# A nanobody against a DUF6916 family protein

The starting design was a 125-residue nanobody that met its target, a DUF6916 family protein from Methylovulum miyakonense, through CDR2 and CDR3. Everything said here about structure and binding comes from computational prediction, not measurement.

Target sequence: MLDTVCAQNFNPHIGKACRLSHPDGLSFDLVIDSVTETPKLQRPQDIRTPFSVLLTGDLTASFHLGTFTIEVDGATFLSDVYIERVAPPWGLEPDKAFYQIIFN

Starting nanobody: QVQLVESGGGSVQAGGSLRLSCAASGQTDSLKLFGWFRQAPGKEREGVAALVTRFGGKYYADSVKGRFTVSLDNAKNTVYLQMNSLKPEDTALYYCAASKSDLFFDDYPSDFDYWGQGTQVTVSA

The two are predicted to dock like this:
């Protein structure tokens, strides 16, 4: 389940290419760029530290919104993952598309 | 199987506001994405805003960010476009669209399954 995924599940994949597959049959290749934890004053019931994942891709065939299955190294890593395109973070290359996954 | 009916268009002076509504009826449970598009005379249709129903994710074209807000009332199956600080260049025929897919491209409106007839927005200088 996506509610049990933690930042450390992404750590071994930073810098790797991944394939996003949509139920419509379209696929997109991105790179897992970084994982950023956003810890808050924790609560006893919190299952995980909130975090976000930044992905990068080519500008030419960009989607803006969608829910995907993510494959890494030829194997399914996560399913049913909602991904949004975001503006380039400050100081990063404007000639790439940037995407974000939020895990609360 | 799904019908979309827009309303709320009209004429307004620059700086004014309008709220567009799009009521969806029929087999609406399968809809995952709503979009607002517009087409000005002599121009191609362009994406204005979109909303993913499951996650509430939103898209806005650069030309409308900070001025337009898209929202959904699930109980009424109605999507809204609140348009503030209107400019003459916002003059266009505005279309509501809906899709069974949550995959959105702002420059490829043929991805949407259902379209309304459009509502005219005219902004005077």
């Amino acid at each position: 389940m996506l509610d049990t995924v933690c930042a450390q599940n992404f750590n071994p994949h930073i810098g790797k290419a991944c394939r996003l597959s949509h139920p419509d049959g379209l696929s997109f290749d991105l790179v897992i760029d970084s994982v950023t934890e956003t810890p808050k004053l924790q609560r006893p019931q919190d299952i995980r530290t909130p975090f976000s994942v930044l992905l990068t891709g080519d500008l030419t065939a960009s989607f803006h919104l969608g829910t995907f299955t993510i494959e890494v190294d030829g194997a399914t890593f996560l399913s049913d993952v909602y991904i949004e395109r975001v503006a380039p973070p400050w100081g990063l290359e404007p000639d790439k598309a940037f995407y974000q996954i939020i895990f609360n | 199987q799904v019908q979309l009916v827009e309303s709320g268009g009209g004429s307004v002076q620059a700086g004014g506001s309008l709220r567009l509504s799009c009521a969806a009826s029929g087999q609406t449970d399968s809809l995952k994405l709503f979009g607002w598009f517009r087409q000005a005379p002599g121009k191609e249709r362009e994406g204005v805003a979109a909303l993913v129903t499951r996650f509430g994710g939103k898209y806005y074209a650069d030309s409308v960010k900070g001025r337009f807000t898209v929202s959904l009332d699930n109980a009424k199956n109605t999507v809204y476009l609140q348009m503030n600080s209107l400019k003459p260049e916002d003059t266009a025929l505005y279309y509501c669209a809906a899709s069974k897919s949550d995959l959105f491209f702002d420059d490829y409106p043929s991805d949407f399954d259902y379209w309304g007839q459009g509502t005219q927005v005219t902004v005077s200088a």

Residues are numbered sequentially along each chain, not by an antibody scheme. In CDR3, the binder's L103 sat among target H22, L26, F28, F63 and F68, with F105 alongside. Binder S101 hydrogen-bonded to target D24, and D102 to H22 and T67. Binder F104 paired its backbone with target H64 and L65, while D106 rested on H64. From CDR2, V52 and F55 leaned on target Y82, R54 formed a salt bridge with target D80, and Y59 lay against target H64.

Each design was made from, and compared with, the best one so far, which I call the incumbent.

## CDR2 and the centre of CDR3

The first design carried G57W, at a CDR2 glycine that only grazed target L65, Y82 and E84. Predicted affinity fell sharply, and the complex could no longer be modelled with confidence. Tryptophan may have been too bulky, or the loop may have needed a backbone conformation that glycine adopts most easily.

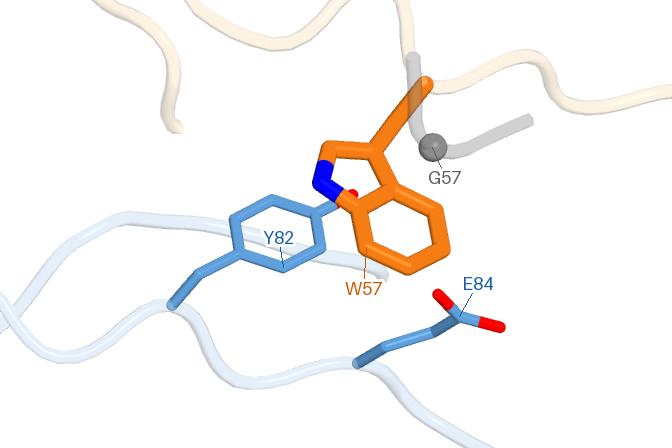
G57W near target Y82 and E84, with the old side chain in gray, the new one in orange and target residues in blue. These views use one predicted model apiece and draw its polar contacts as dashes; the text goes by what most predictions agree on, which may be fewer bonds.

L103D put a carboxylate in place of the leucine nestled among target H22, L26, F28, F63 and F68. This greatly lowered predicted affinity and left no reliable pose. Burying a charge among mostly nonpolar residues costs hydration and gives up hydrophobic packing, which is the likely explanation.

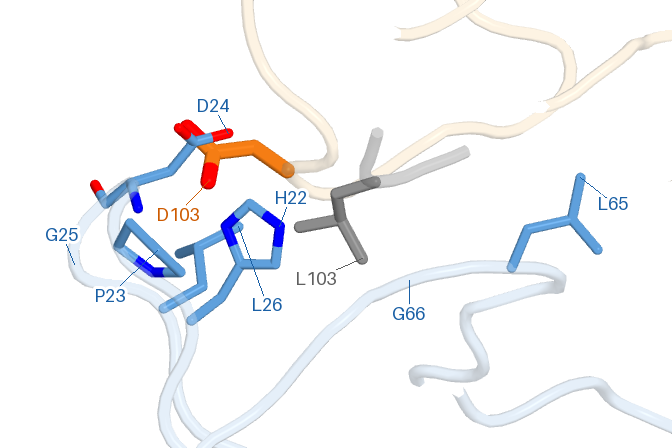
L103D laid onto the earlier pose, with target residues including H22, L26 and L65.

The next design combined V52S and F104L. The valine had packed against target L65 and Y82; the phenylalanine had lain on H64 and L65 and bonded to their backbone. Modelled engagement of the target strengthened, and this design became the incumbent. L104 kept both the pairing and the packing, while S52 only brushed its neighbours. Binder D106 gained a hydrogen bond to target H64 and a salt bridge with R85, and binder F105 came off S62. Smaller side chains may have let the loops settle better, but neither change can be credited alone.

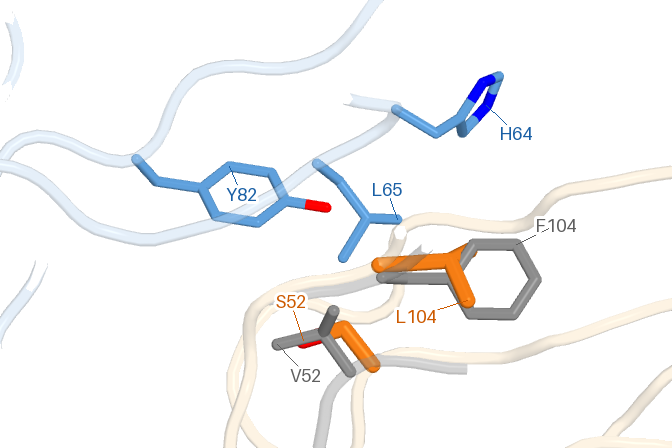
V52S and F104L beside target H64, L65 and Y82.

K58F replaced a CDR2 lysine that made only glancing contact with target H64 and E84. The result was a large predicted loss of affinity, with no trustworthy pose. So light a contact explains little, although a positive charge near E84 may have helped, or the ring may have fitted poorly.

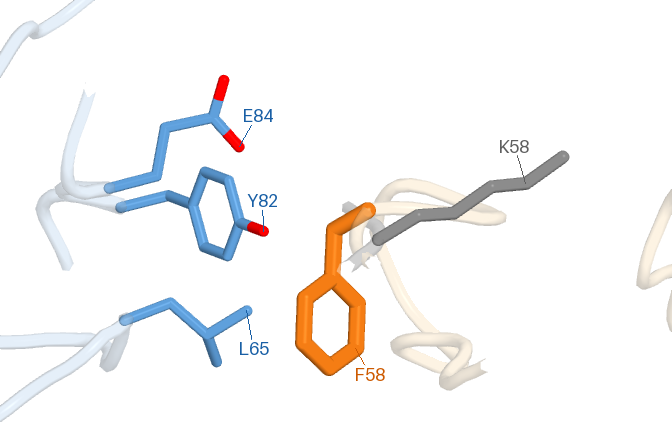
K58F near target L65, Y82 and E84.

## CDR3 along target S62 to T67, and the contact with Y82

D102S and L104I came together. The aspartate had hydrogen-bonded to target H22 and T67 and lain against G66 and T67, and the leucine held the backbone pairing with H64 and L65. The pair cut predicted affinity severely, and no dependable pose emerged. Serine lacks aspartate's charge and reach, while isoleucine branches close to the paired backbone. Either could have been responsible.

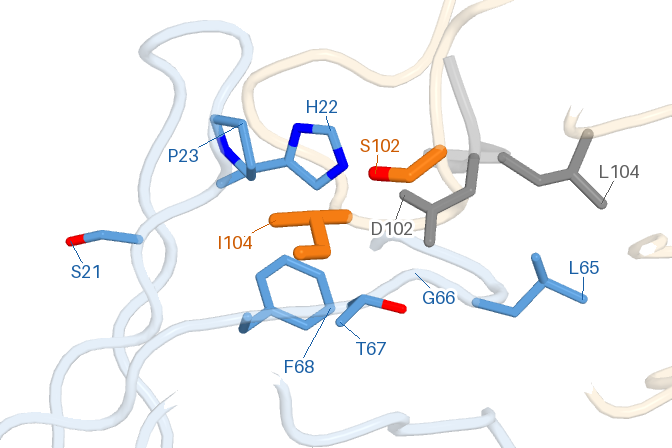
D102S and L104I laid onto the earlier pose, with target residues including H22, L65, G66 and T67.

F105V shortened a side chain that rested on target L26, F28 and F63. Computed engagement improved, and the change was carried forward. The valine only skimmed those residues, along with S62 and H64, so its own packing does not explain the gain. Perhaps removing the ring let the rest of CDR3 sit more comfortably.

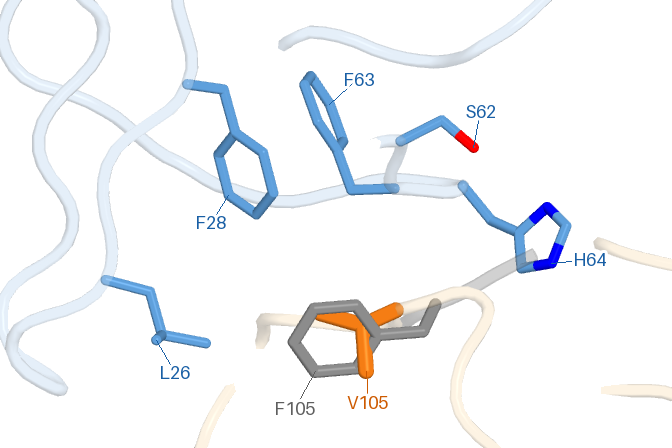
F105V beside target L26, F28, S62, F63 and H64.

Another design paired F55L with D106T. F55 had packed on target Y82. D106 by now lay against S62 and H64, hydrogen-bonded to both, paired with the S62 backbone and formed the salt bridge with R85. Predicted affinity dropped steeply, and the binder could not be placed with confidence. An aromatic ring and a negative charge had gone at once, so the cost cannot be assigned to either.

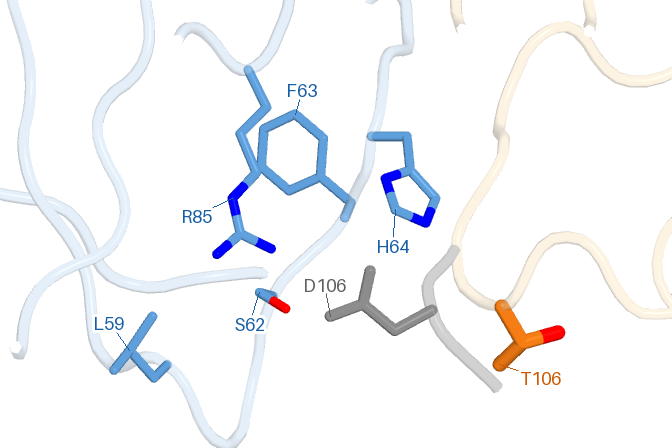
D106T with target residues including S62, H64 and R85.

F55Y added a hydroxyl to the ring that lay on target Y82. It left predicted affinity about the same, and the incumbent stayed. The tyrosine packed on Y82 as the phenylalanine had, suggesting that the ring did the work and the hydroxyl added little.

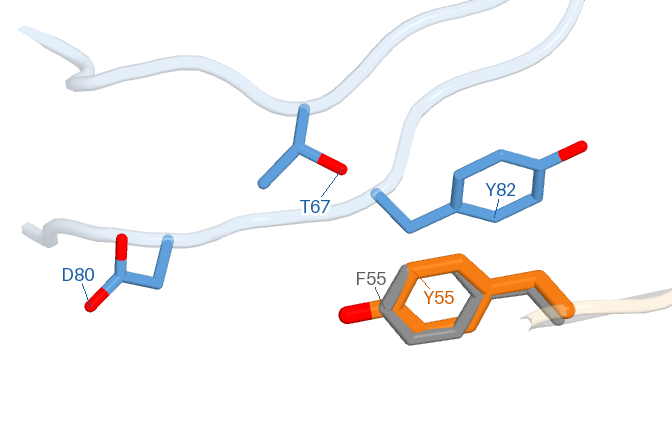
F55Y beside target T67, D80 and Y82.

S52L enlarged the serine, which was just within reach of target Y82. Modelled engagement weakened greatly, even though the leucine packed against both L65 and Y82. Since valine and serine had both been accommodated here, leucine probably exceeded the room available. Added contact need not mean a better fit.

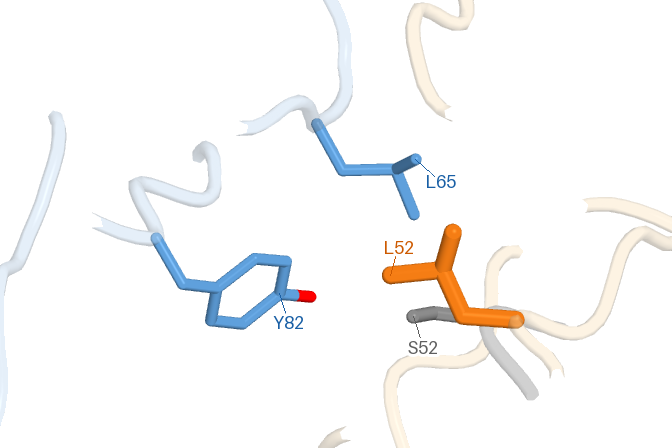
S52L beside target L65 and Y82.

D106W, made alone, replaced the aspartate that engaged target S62, H64 and R85. A large loss of predicted affinity followed. The tryptophan found no steady contact and the pose shifted: binder S101 lost its hydrogen bond to target D24, and binder D102 lost its packing on G66 and its bond to the T67 backbone. A bulky, neutral ring at this polar edge seems to have unsettled the loop several residues away.

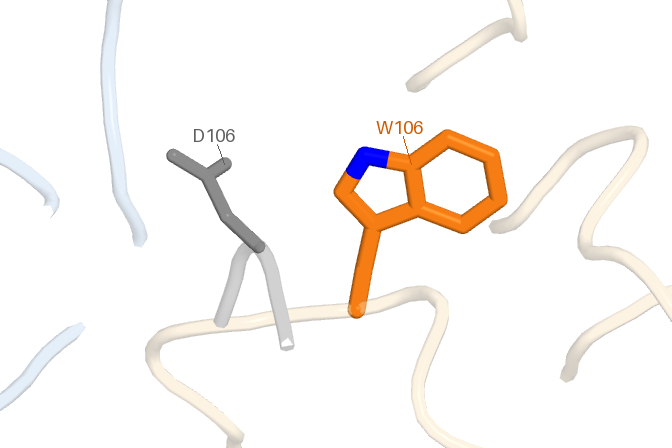
D106W, with the old binder laid onto the new pose and no target residue close enough to draw.

## The surfaces around target E84 and H22

G57Y placed a tyrosine at the glycine that skirted target L65, Y82 and E84. This lowered predicted affinity markedly. The tyrosine did pack, against H64, L65 and E84, so the contacts alone do not account for the loss. As with tryptophan, I suspect crowding or strain in CDR2.

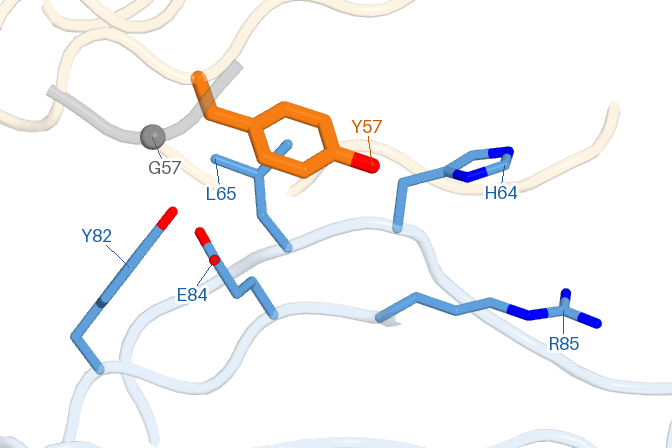
G57Y with target residues including H64, L65, Y82 and E84.

D102E lengthened the acid that bonded to target H22 and T67. Computed engagement was essentially unchanged, and the incumbent kept its aspartate. The glutamate still hydrogen-bonded to T67, used its backbone to bond with H22 and T67, and reached Y82, while binder L103 lost touch with F63. The site apparently could rearrange around a longer acid without net benefit.

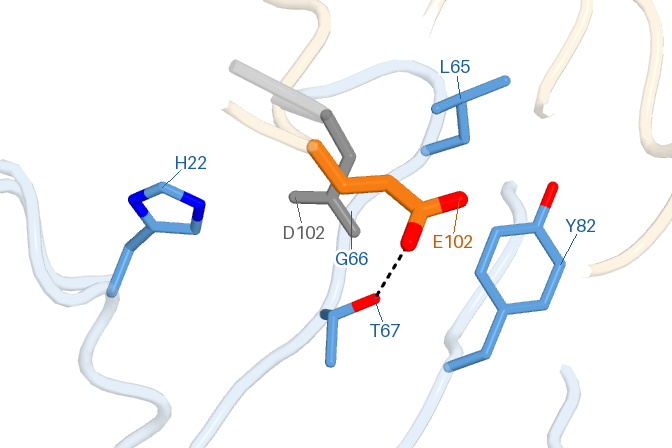
D102E with target H22, L65, G66, T67 and Y82.

G57Y then appeared with L103T, altering both the lightly touching glycine and the leucine among target H22, L26, F28, F63 and F68. Predicted affinity was far lower, with no credible pose. Because G57Y had been costly alone, this design said little about the threonine.

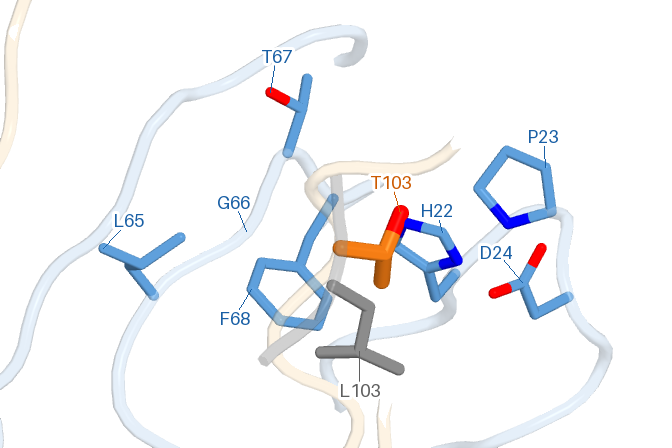
L103T laid onto the earlier pose, with target residues including H22, L65 and F68.

L103T alone tested that same buried leucine. It, too, reduced predicted affinity drastically and gave no reliable pose. Threonine is uncharged, so the trouble with aspartate had probably gone beyond charge. Both are shorter and more polar than leucine, and presumably neither could fill the hydrophobic pocket.

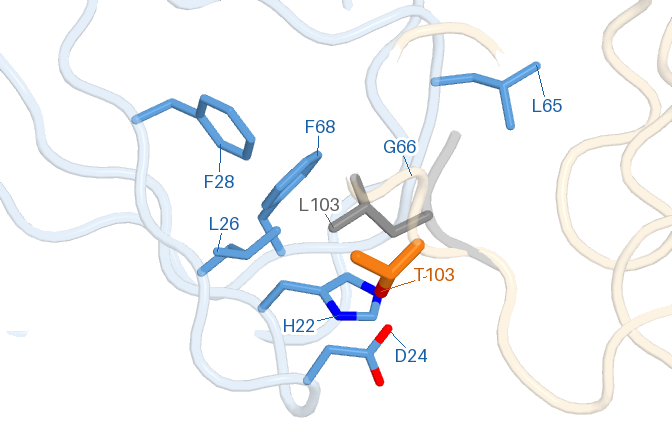
L103T laid onto the earlier pose, with target residues including H22, L26, F28 and F68.

## The flanks of the loops and the strand at T67

D107L changed a CDR3 aspartate that had no steady contact with the target. Modelled engagement increased, making this the incumbent. The leucine had no steady contact either. Elsewhere, binder Y59 gained a hydrogen bond to target H64, binder L103 came off F63, and binder D106 lost hydrogen bonds to S62 and H64. These shifts do not clearly explain the gain, which may have come indirectly from the loop's shape or its reduced negative charge.

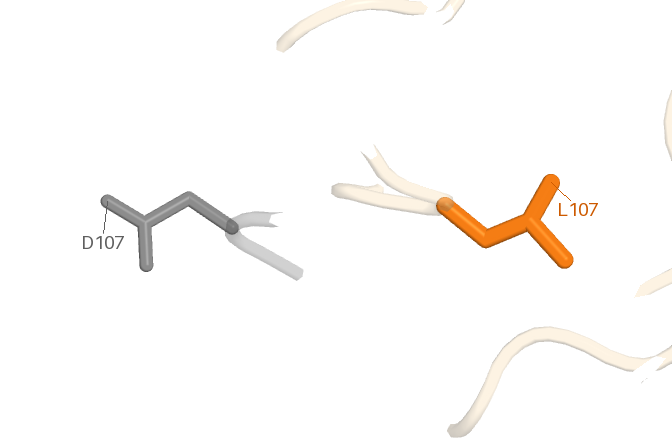
D107L, with the old binder laid onto the new pose and no target residue close enough to draw.

G57L put an aliphatic side chain on the glycine near target L65, Y82 and E84. Predicted affinity fell a long way. The leucine packed on Y82 and E84, but binder R54 lost its salt bridge with target D80. Taken with tryptophan and tyrosine, this suggests that a large side chain here disturbs CDR2, whether aromatic or not.

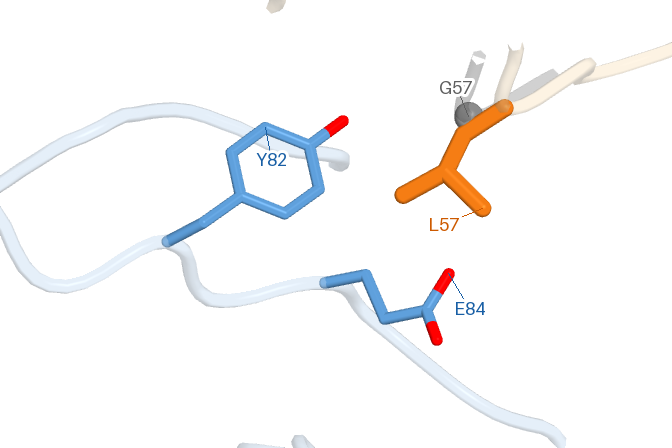
G57L beside target Y82 and E84.

D102K reversed the charge of the residue bonded to target H22 and T67. It lowered predicted affinity substantially, and the pose became uncertain. Lysine's long side chain donates hydrogen bonds but cannot accept them as a carboxylate does. Given that glutamate was tolerated, the site probably prefers an acid.

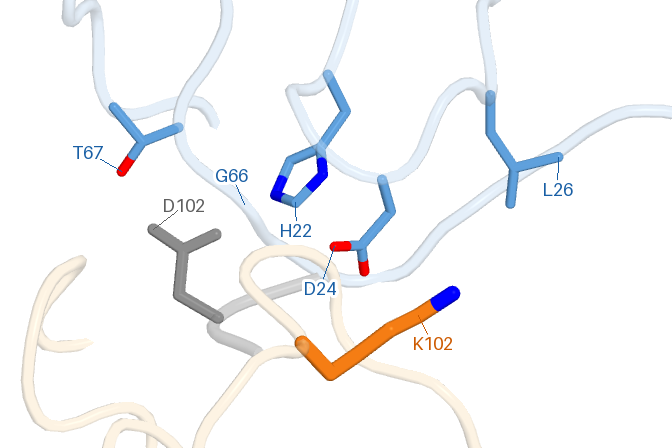
D102K laid onto the earlier pose, with target H22, D24, L26, G66 and T67.

## What the target wants

The best design carried V52S, F104L, F105V and D107L. It was predicted to bind far better than the start, with a confidently modelled interface.

Final nanobody: QVQLVESGGGSVQAGGSLRLSCAASGQTDSLKLFGWFRQAPGKEREGVAALSTRFGGKYYADSVKGRFTVSLDNAKNTVYLQMNSLKPEDTALYYCAASKSDLLVDLYPSDFDYWGQGTQVTVSA

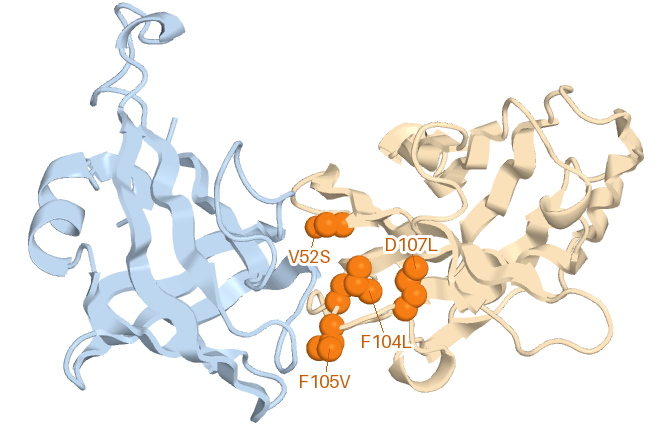
The final complex, with the target in pale blue, the binder in pale orange and side chains that differ from the start as orange spheres.

The predictions favor a CDR3 anchored by leucine at binder position 103, packed against target H22, L26, F28 and F68, and by an acid at 102, bonded to H22 and T67. Position 104 should preserve the backbone pairing with target H64 and L65, as leucine did, and valine is preferred to phenylalanine at 105. Leucine is favored over aspartate at 107, despite lying off the contact surface.

In CDR2, they favor a small residue at 52, glycine at 57, and phenylalanine or tyrosine at 55 against target Y82. The bonds from binder R54 to target D80, Y59 to H64 and S101 to D24 completed the interface, though none of those binder residues was varied.

The changes to avoid, on these predictions, are short polar residues at 103, lysine at 102, leucine at 52, large side chains at 57, and aromatic replacement of K58 or D106. Keeping the anchors and trimming beside them fared better than adding bulk at the interface.